Interviewer: What is the target?

Designer: A subunit of the KEOPS complex from Thermoprotei, possibly just one domain. The site spans an exposed strand and neighbouring helices. All structures and binding effects here are computed, not measured.

Interviewer: The target sequence is MKIEVKIRVLNYSNVEILSKALEPDNLNINSYESNVSCENKQDFLECTISGNNIMKIKGLFNDLMINIDVILKALDAVYKP

Our first reference, an 87-residue minibinder, is NPPPPTIIEVELEIEIEDEDGEIIERRRFYFEYENTEPLEDLLARLKGRKRKNNLLYALRRIAAQEDDEEVAEQLRKLIRLFEKNDQ

Co-folded model of the target and the binder:
């Protein structure tokens, strides 16, 4: 079984800061059974979670989504009312 | 016209293979994700998650190495908000 999750953050004004904050090596969330990567696709951020263990993928997804939410809301609080 | 809202799009693909590596089933799911919680509530939930301190460590490393001072200051502001949650 191969599982792939793609997460795309669309319509965000500063994809580079978001990409740097979510860089997988900095988050230390990879394992030998699963891979997480995020790419700056110019107009959007795309993160990919891949692996073969559904429960591991679910845990990584939940962690990544919380990190994305926190960063987006924190950046909005800092830059925009 | 106001700028379009930030949207998080999620695509899940599951491929099931037989012993020879042939794909015998493929399923795809698409949905939009939205969290309407205030930032302070999200930060409080992070206290209960054992690996969330890695985000603080990553942000500190990036801010320390960032050549663009505007970006570095933005990252330091993020770090300060995150640290309030840890106290």
């Amino acid at each position: 079984m191969k599982i792939e999750v793609k997460i795309r953050v669309l319509n965000y004004s500063n994809v580079e800061i978001l990409s740097k904050a979510l860089e997988p090596d900095n988050l230390n969330i990879n394992s030998y059974e699963s891979n997480v990567s995020c790419e700056n696709k110019q107009d959007f951020l795309e993160c990919t979670i891949s692996g073969n263990n559904i429960m591991k993928i679910k845990g990584l997804f939940n962690d990544l989504m919380i990190n994305i939410d926190v960063i987006l809301k924190a950046l909005d609080a800092v830059y925009k009312p | 016209n106001p700028p379009p809202p930030t949207i998080i799009e999620v695509e899940l693909e599951i491929e099931i293979e037989d012993e020879d590596g042939e794909i015998i089933e493929r399923r795809r799911f698409y949905f939009e994700y939205e969290n309407t919680e205030p930032l302070e509530d999200l930060l409080a939930r992070l206290k209960g998650r054992k690996r969330k301190n890695n985000l603080l460590y990553a942000l500190r490393r990036i801010a320390a190495q960032e050549d663009d001072e505007e970006v570095a200051e933005q990252l330091r502001k993020l770090i300060r908000l995150f640290e309030k949650n840890d106290q």

What about the binder substitutions F31→S + L43→F + A58→G?

Designer: F31 rests on target F61, L43 grazes target V70, and A58 brushes target N26 and L27. The candidate is predicted to be neutral, so the reference stays. S31 loses contact while F43 settles against V70, perhaps an even trade.

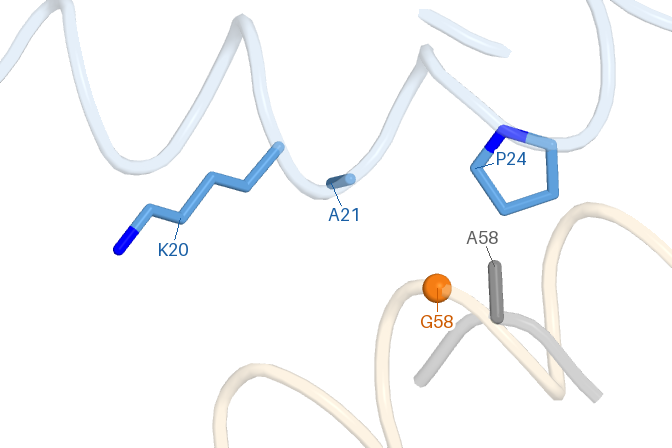
A58→G near target K20, A21 and P24, with the old side chain gray, the new orange and the target blue. The close-ups each come from a single predicted structure, whose polar contacts are dashed; the text counts only contacts that most of the models share.

Interviewer: And E11→D + E17→Y + K50→R + R51→T?

Designer: E11 and R51 form salt bridges with target R8 and D63 respectively, E17 skims target K2, and K50 has no steady partner. The set is predicted to be beneficial and becomes the reference. D11 keeps its salt bridge, and D11 and Y17 gain backbone hydrogen bonds to R8 and K2. Better strand pairing probably outweighs the lost D63 bridge.

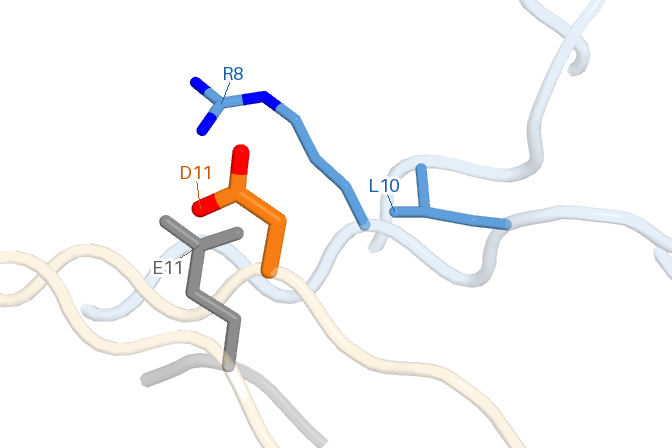
E11→D beside target R8 and L10.

Interviewer: What does F31→Y + T51→N + L75→A do?

Designer: F31 and T51 lightly touch target F61 and N67, while L75 leans on target V78. Predicted binding is essentially unchanged, and we keep the reference. The replacements make only glancing contacts, and gains at binder Y33 and N35 may offset packing lost elsewhere.

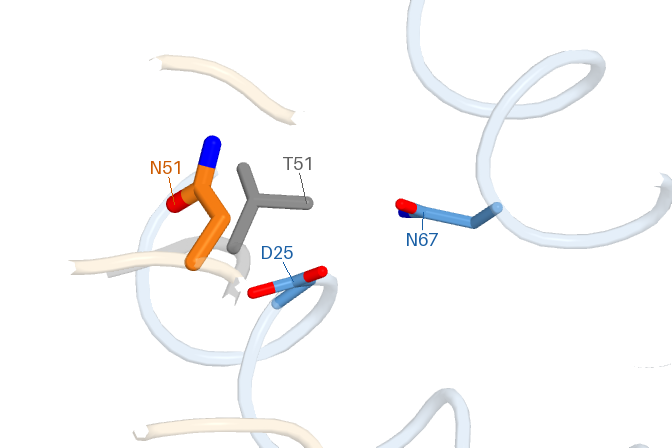
T51→N with target D25 and N67.

Interviewer: How about I16→L + E37→R + A58→R?

Designer: I16 lies on target M1, E37 has a backbone hydrogen bond to target K73, and A58 meets target A21. This candidate is predicted to bind more weakly. R37 gains a salt bridge to target D69 and R58 reaches more of the target, but binder I8 loses target M65 and I68. Those additions may come at the expense of hydrophobic packing.

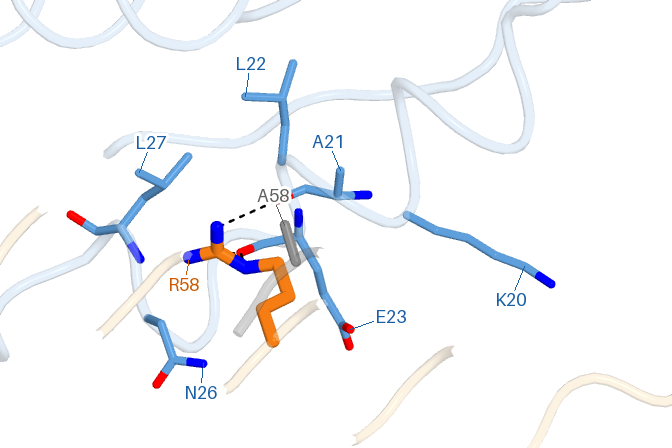
A58→R among target A21, L22, N26 and L27.

Interviewer: What happens with L12→I + E15→D + R61→N + E66→P?

Designer: L12 covers target V5 and I7, and E15 pairs backbones with target E4. R61 bridges to target E23, and E66 hydrogen-bonds to target Y79. The predicted effect is deleterious. I12 shifts to target I7 and F61, and D15 stays paired, but N61 and P66 lose their polar partners, a plausible cost.

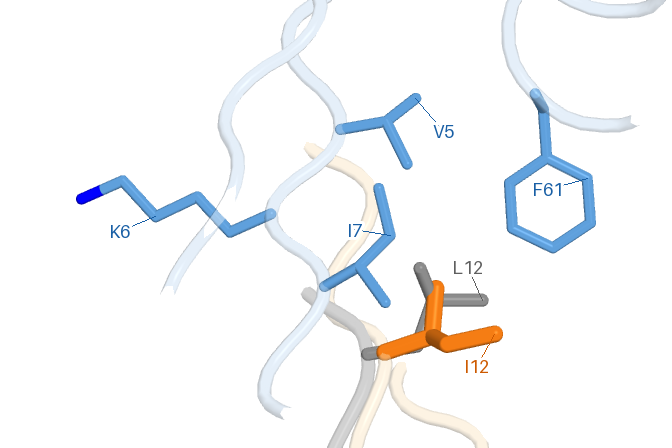
L12→I near target V5, I7 and F61.

Interviewer: Consider E9→D + Y33→E + L55→Q.

Designer: E9 pairs with target L10, Y33 lies over target M65 and D69, and L55 contacts target V70 and I71. Weaker binding is predicted, with a shifted pose. D9 loses the pairing, and E33 bridges to target K73 but sits near the like-charged D69. Putting polar groups where hydrophobic ones packed probably hurts too.

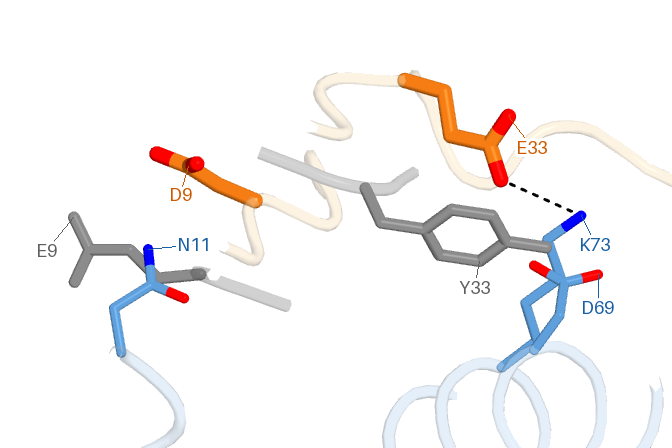
E9→D and Y33→E with target N11, D69 and K73.

Interviewer: And I8→M + Y17→R + N35→Q + Y57→Q?

Designer: I8 nestles among target V9, M65, I68, D69 and L72. Y17 pairs with target K2, N35's backbone bonds to target K73, and Y57 grazes target N26. The combination is predicted to be deleterious, and the binder moves. M8 retains only L72, and the hydrogen bonds at 17 and 35 disappear, likely loosening both strand ends.

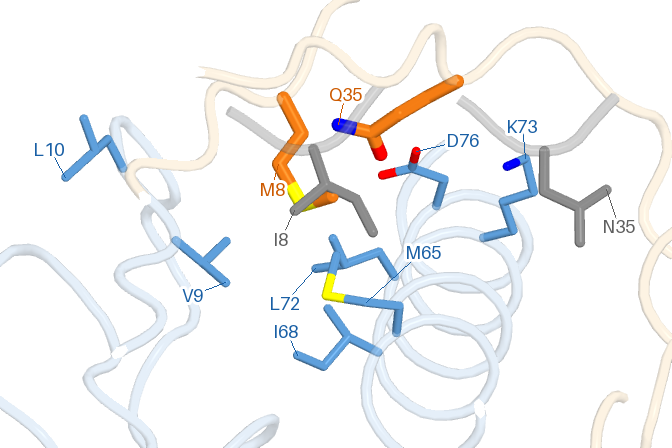
I8→M and N35→Q near target M65, I68, L72 and K73.

Interviewer: What of I8→Y + E15→H + E66→V?

Designer: I8 fills that same pocket, E15 sits near the like-charged target E4, and E66 bonds to target Y79. This is predicted to bind more weakly. H15 removes the like-charge pairing, but V66 loses its bond and Y8 keeps only target L72. A flat ring may fit the pocket poorly.

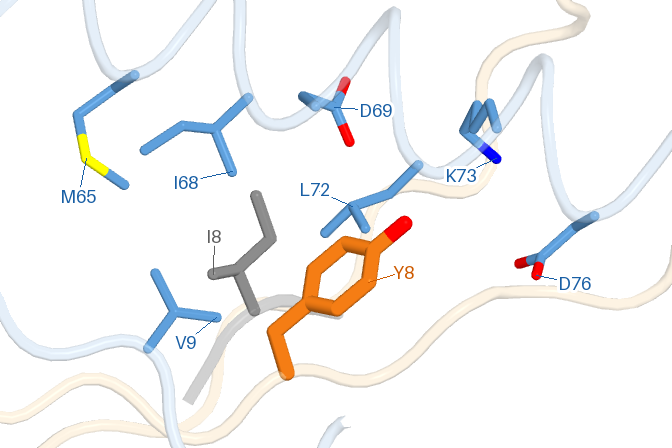
I8→Y beside target M65, I68 and L72.

Interviewer: How does E13→F + L39→W + R50→V fare?

Designer: E13 pairs with target K6 and bridges to target R8. L39 sits against target V70, K73 and A74, and R50 has no stable contact. It is predicted to be strongly deleterious, and no reliable complex emerges. Tryptophan might crowd the helix, but there are no contacts to check that against.

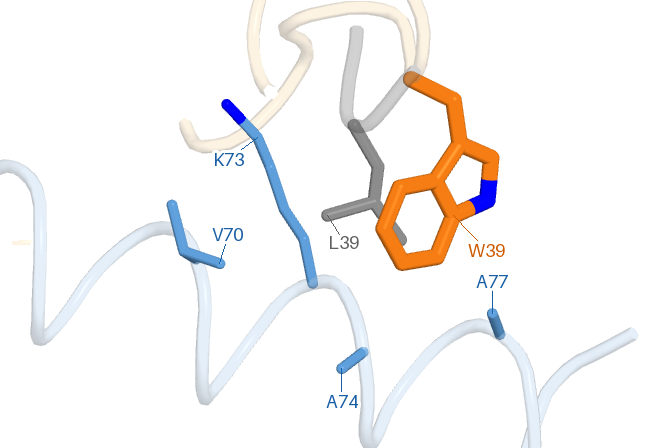
L39→W laid onto the reference pose near target V70, K73 and A74.

Interviewer: What about P4→S + E9→P + L78→V?

Designer: P4 is free of the target, E9 pairs with target L10, and L78 touches target A74. The candidate is predicted to bind more tightly and is the new reference. P9 preserves the pairing, presumably through its carbonyl, and may stiffen the strand. Binder V78 reaches target A74, L75 and V78, suggesting a snugger fit between helices.

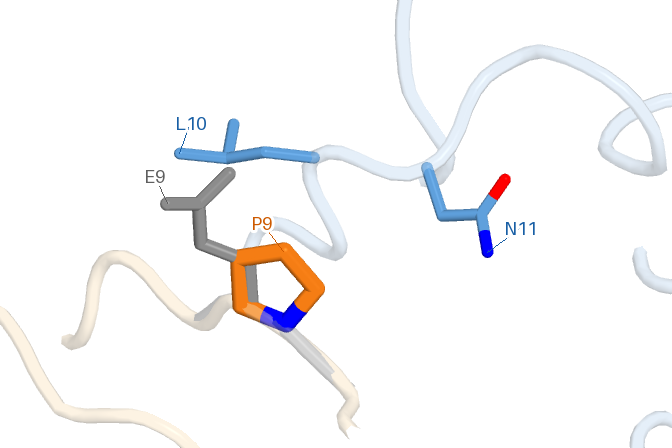
E9→P beside target L10 and N11.

Interviewer: And I8→V + Y30→W + E37→N?

Designer: I8 occupies its pocket, Y30 rests on target L10, and E37's backbone bonds to target K73. Much weaker binding is predicted. W30 keeps L10, but N37 loses the bond and V8 holds only target L72. Valine may be too short to fill the pocket.

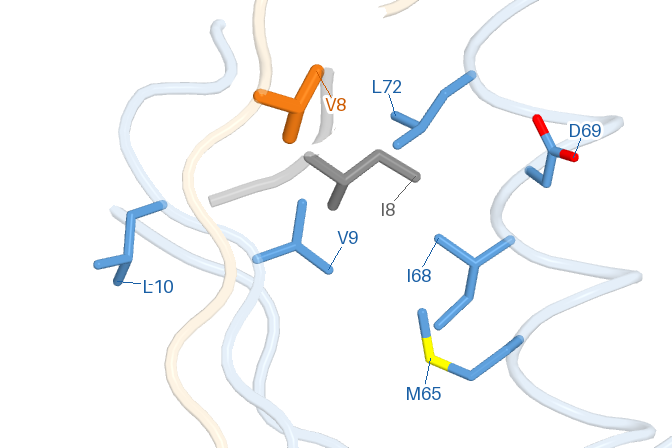
I8→V near target V9, M65, I68 and L72.

Interviewer: What does L12→I + E15→S + L46→M give?

Designer: L12 contacts target V5 and I7, E15 pairs with target E4, and L46 meets target I66. The prediction is neutral, leaving the reference in place. I12 moves to target F61 and M46 to target V70, while S15 stays paired. One hydrophobic contact seems to replace another.

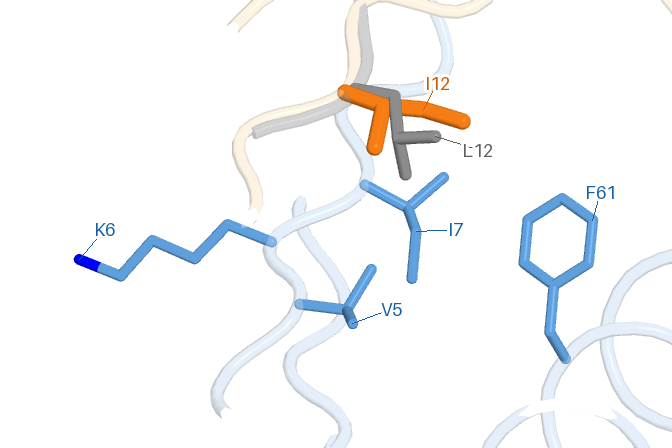
L12→I with target V5, I7 and F61.

Interviewer: Take I8→Q + R50→V + N54→D + L81→F.

Designer: I8 is in its pocket, R50 brushes target I29 and N30, and N54 and L81 lie on target N26 and V78. The predicted effect is severely deleterious, without a trustworthy pose. Burying a polar glutamine could be costly, though R50→V also appeared in the earlier candidate lacking a pose.

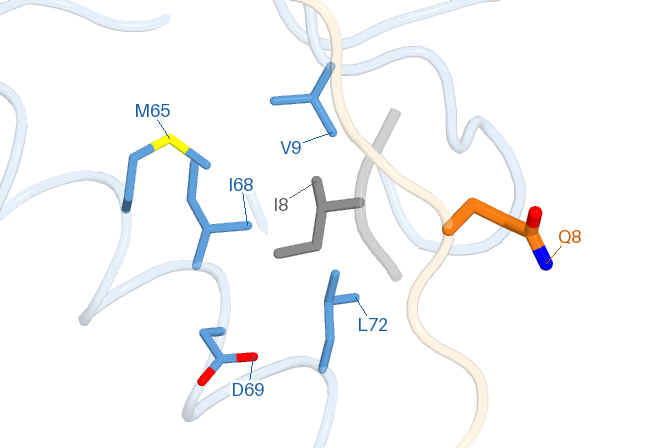
I8→Q laid onto the reference pose among target V9, M65, I68 and L72.

Interviewer: How about I16→V + A58→I + V71→I?

Designer: I16 touches target M1, A58 meets target A21, and V71 grazes target I17. Together they are predicted to be beneficial, and we carry all three forward. V16 adds target I3, I58 spreads over target I17, K20 and A21, and binder I71 finds target Y79. Broader hydrophobic coverage probably helps, though no substitution can be credited alone.

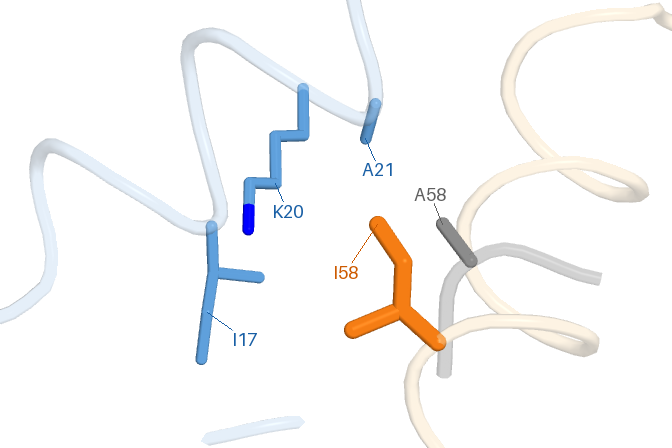
A58→I against target I17, K20 and A21.

Interviewer: And E15→S + F31→L + L42→I?

Designer: E15 pairs with target E4, F31 skims target F61, and L42 contacts target V70 and K73. This is predicted to bind far more weakly, in an altered pose. L31 loses contact and I42 loses V70. Since E15→S and a smaller residue at 31 each appeared in neutral candidates, I suspect I42, whose branching near the backbone may disturb helix packing.

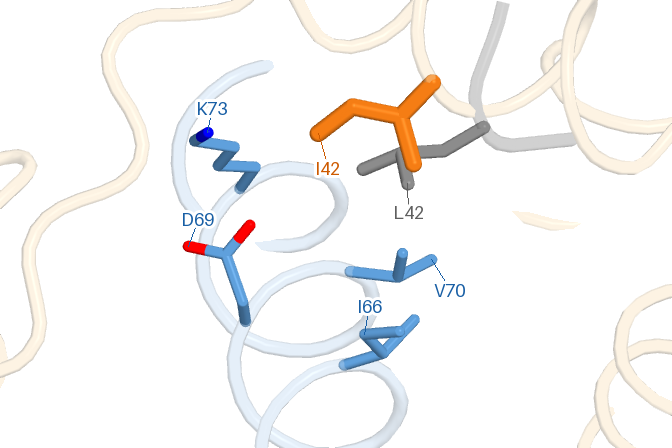
L42→I near target V70 and K73.

Interviewer: What happens with E13→L + E19→I + R50→H + F82→M?

Designer: E13 bridges to target R8, E19 brushes target M1, and R50 and F82 lie against target N26 and A74. The set is predicted to be strongly deleterious. L13 keeps its backbone pairing, but neither it nor binder D11 bridges to R8, and M82 loses contact. Leaving that arginine without its acidic partners may matter.

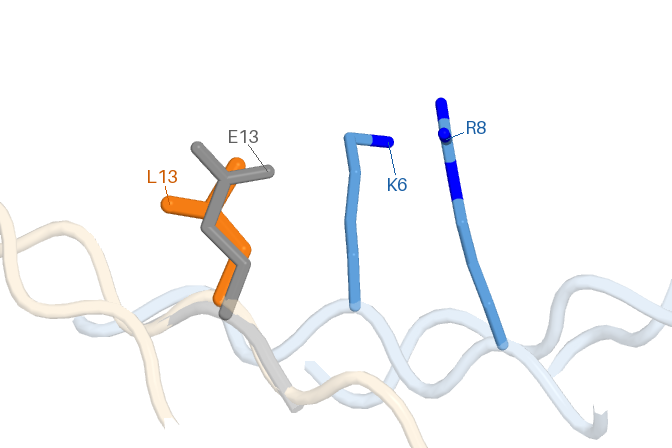
E13→L beside target K6 and R8.

Interviewer: What of V10→I + L12→I + V16→T + L46→I?

Designer: V10 grazes target I7, R8 and M65, and L12 covers target V5 and I7. V16 touches target M1 and I3, and L46 target I66 and V70. Predicted binding is much weaker. T16 loses I3, I46 scarcely reaches I66, and binder I8 loses target M65 and I68. L12→I was tolerated in another combination, so those packing losses seem likelier causes.

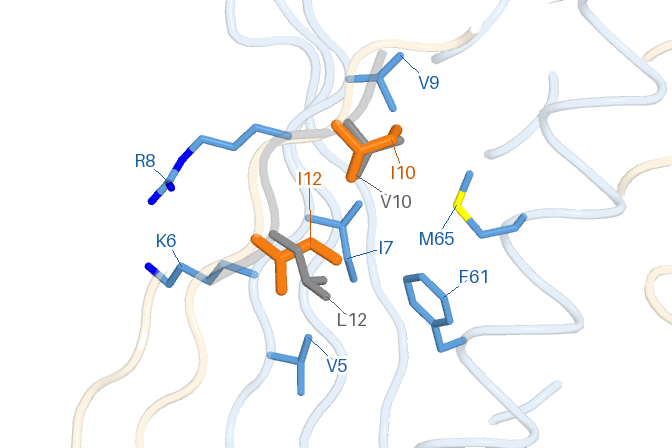
L12→I and V10→I near target V5, I7, F61 and M65.

Interviewer: And P9→A + L55→Q + F82→L?

Designer: P9 pairs with target L10, L55 contacts target A21 and I71, and F82 rests on target A74. A large deleterious effect is predicted, and the pose moves. A9 stays paired and Q55 hydrogen-bonds to target N67, but L82 loses contact. Both candidates with Q55 shift, hinting that this position prefers a hydrophobic residue.

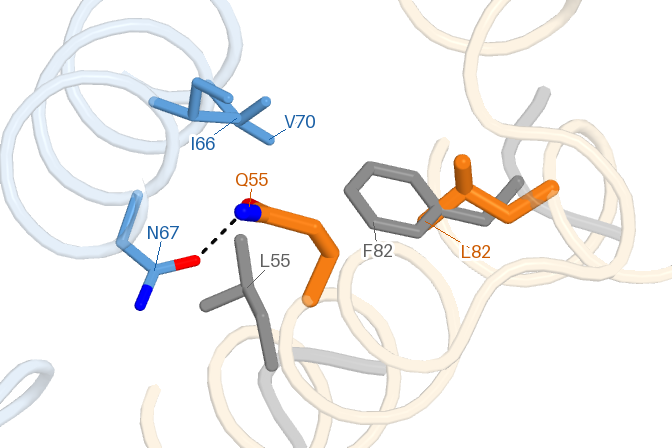
L55→Q and F82→L with target I66, N67 and V70.

Interviewer: Which design comes out best?

Designer: The reference established by I16→V + A58→I + V71→I, which also carries E11→D + E17→Y + K50→R + R51→T and P4→S + E9→P + L78→V. It is predicted to bind far more tightly than the start, with a confidently modelled interface.

Its sequence is NPPSPTIIPVDLEIEVYDEDGEIIERRRFYFEYENTEPLEDLLARLKGRRTKNNLLYILRRIAAQEDDEEIAEQLRKVIRLFEKNDQ

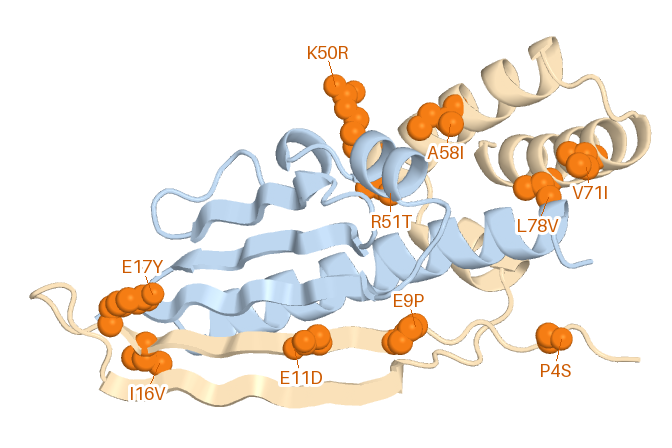
The whole final complex, with the target pale blue, the binder pale orange and side chains differing from the start as orange spheres.

Interviewer: So what does this target want from a binder?

Designer: The predictions favor a strand, binder residues 9 to 17, paired along target K2 to L10, with acids at 11 and 13 facing target R8 and hydrophobic residues at 12 and 16. They favor isoleucine at 8, against target M65, I68, D69 and L72; every candidate replacing it is predicted to bind more weakly.

On the target's helices, they favor binder Y33 over M65 and D69, and leucines at 39, 42 and 46 along I66 to A74, with methionine tolerated at 46. Binder L55 and I58 cover target A21 and its surroundings, while binder V78 and F82 meet target A74.

They disfavor polar replacements at 8, 33 and 55, isoleucine at 42 or 46, and giving up the R8 salt bridges. Because substitutions always came in groups, each single-position preference remains an inference.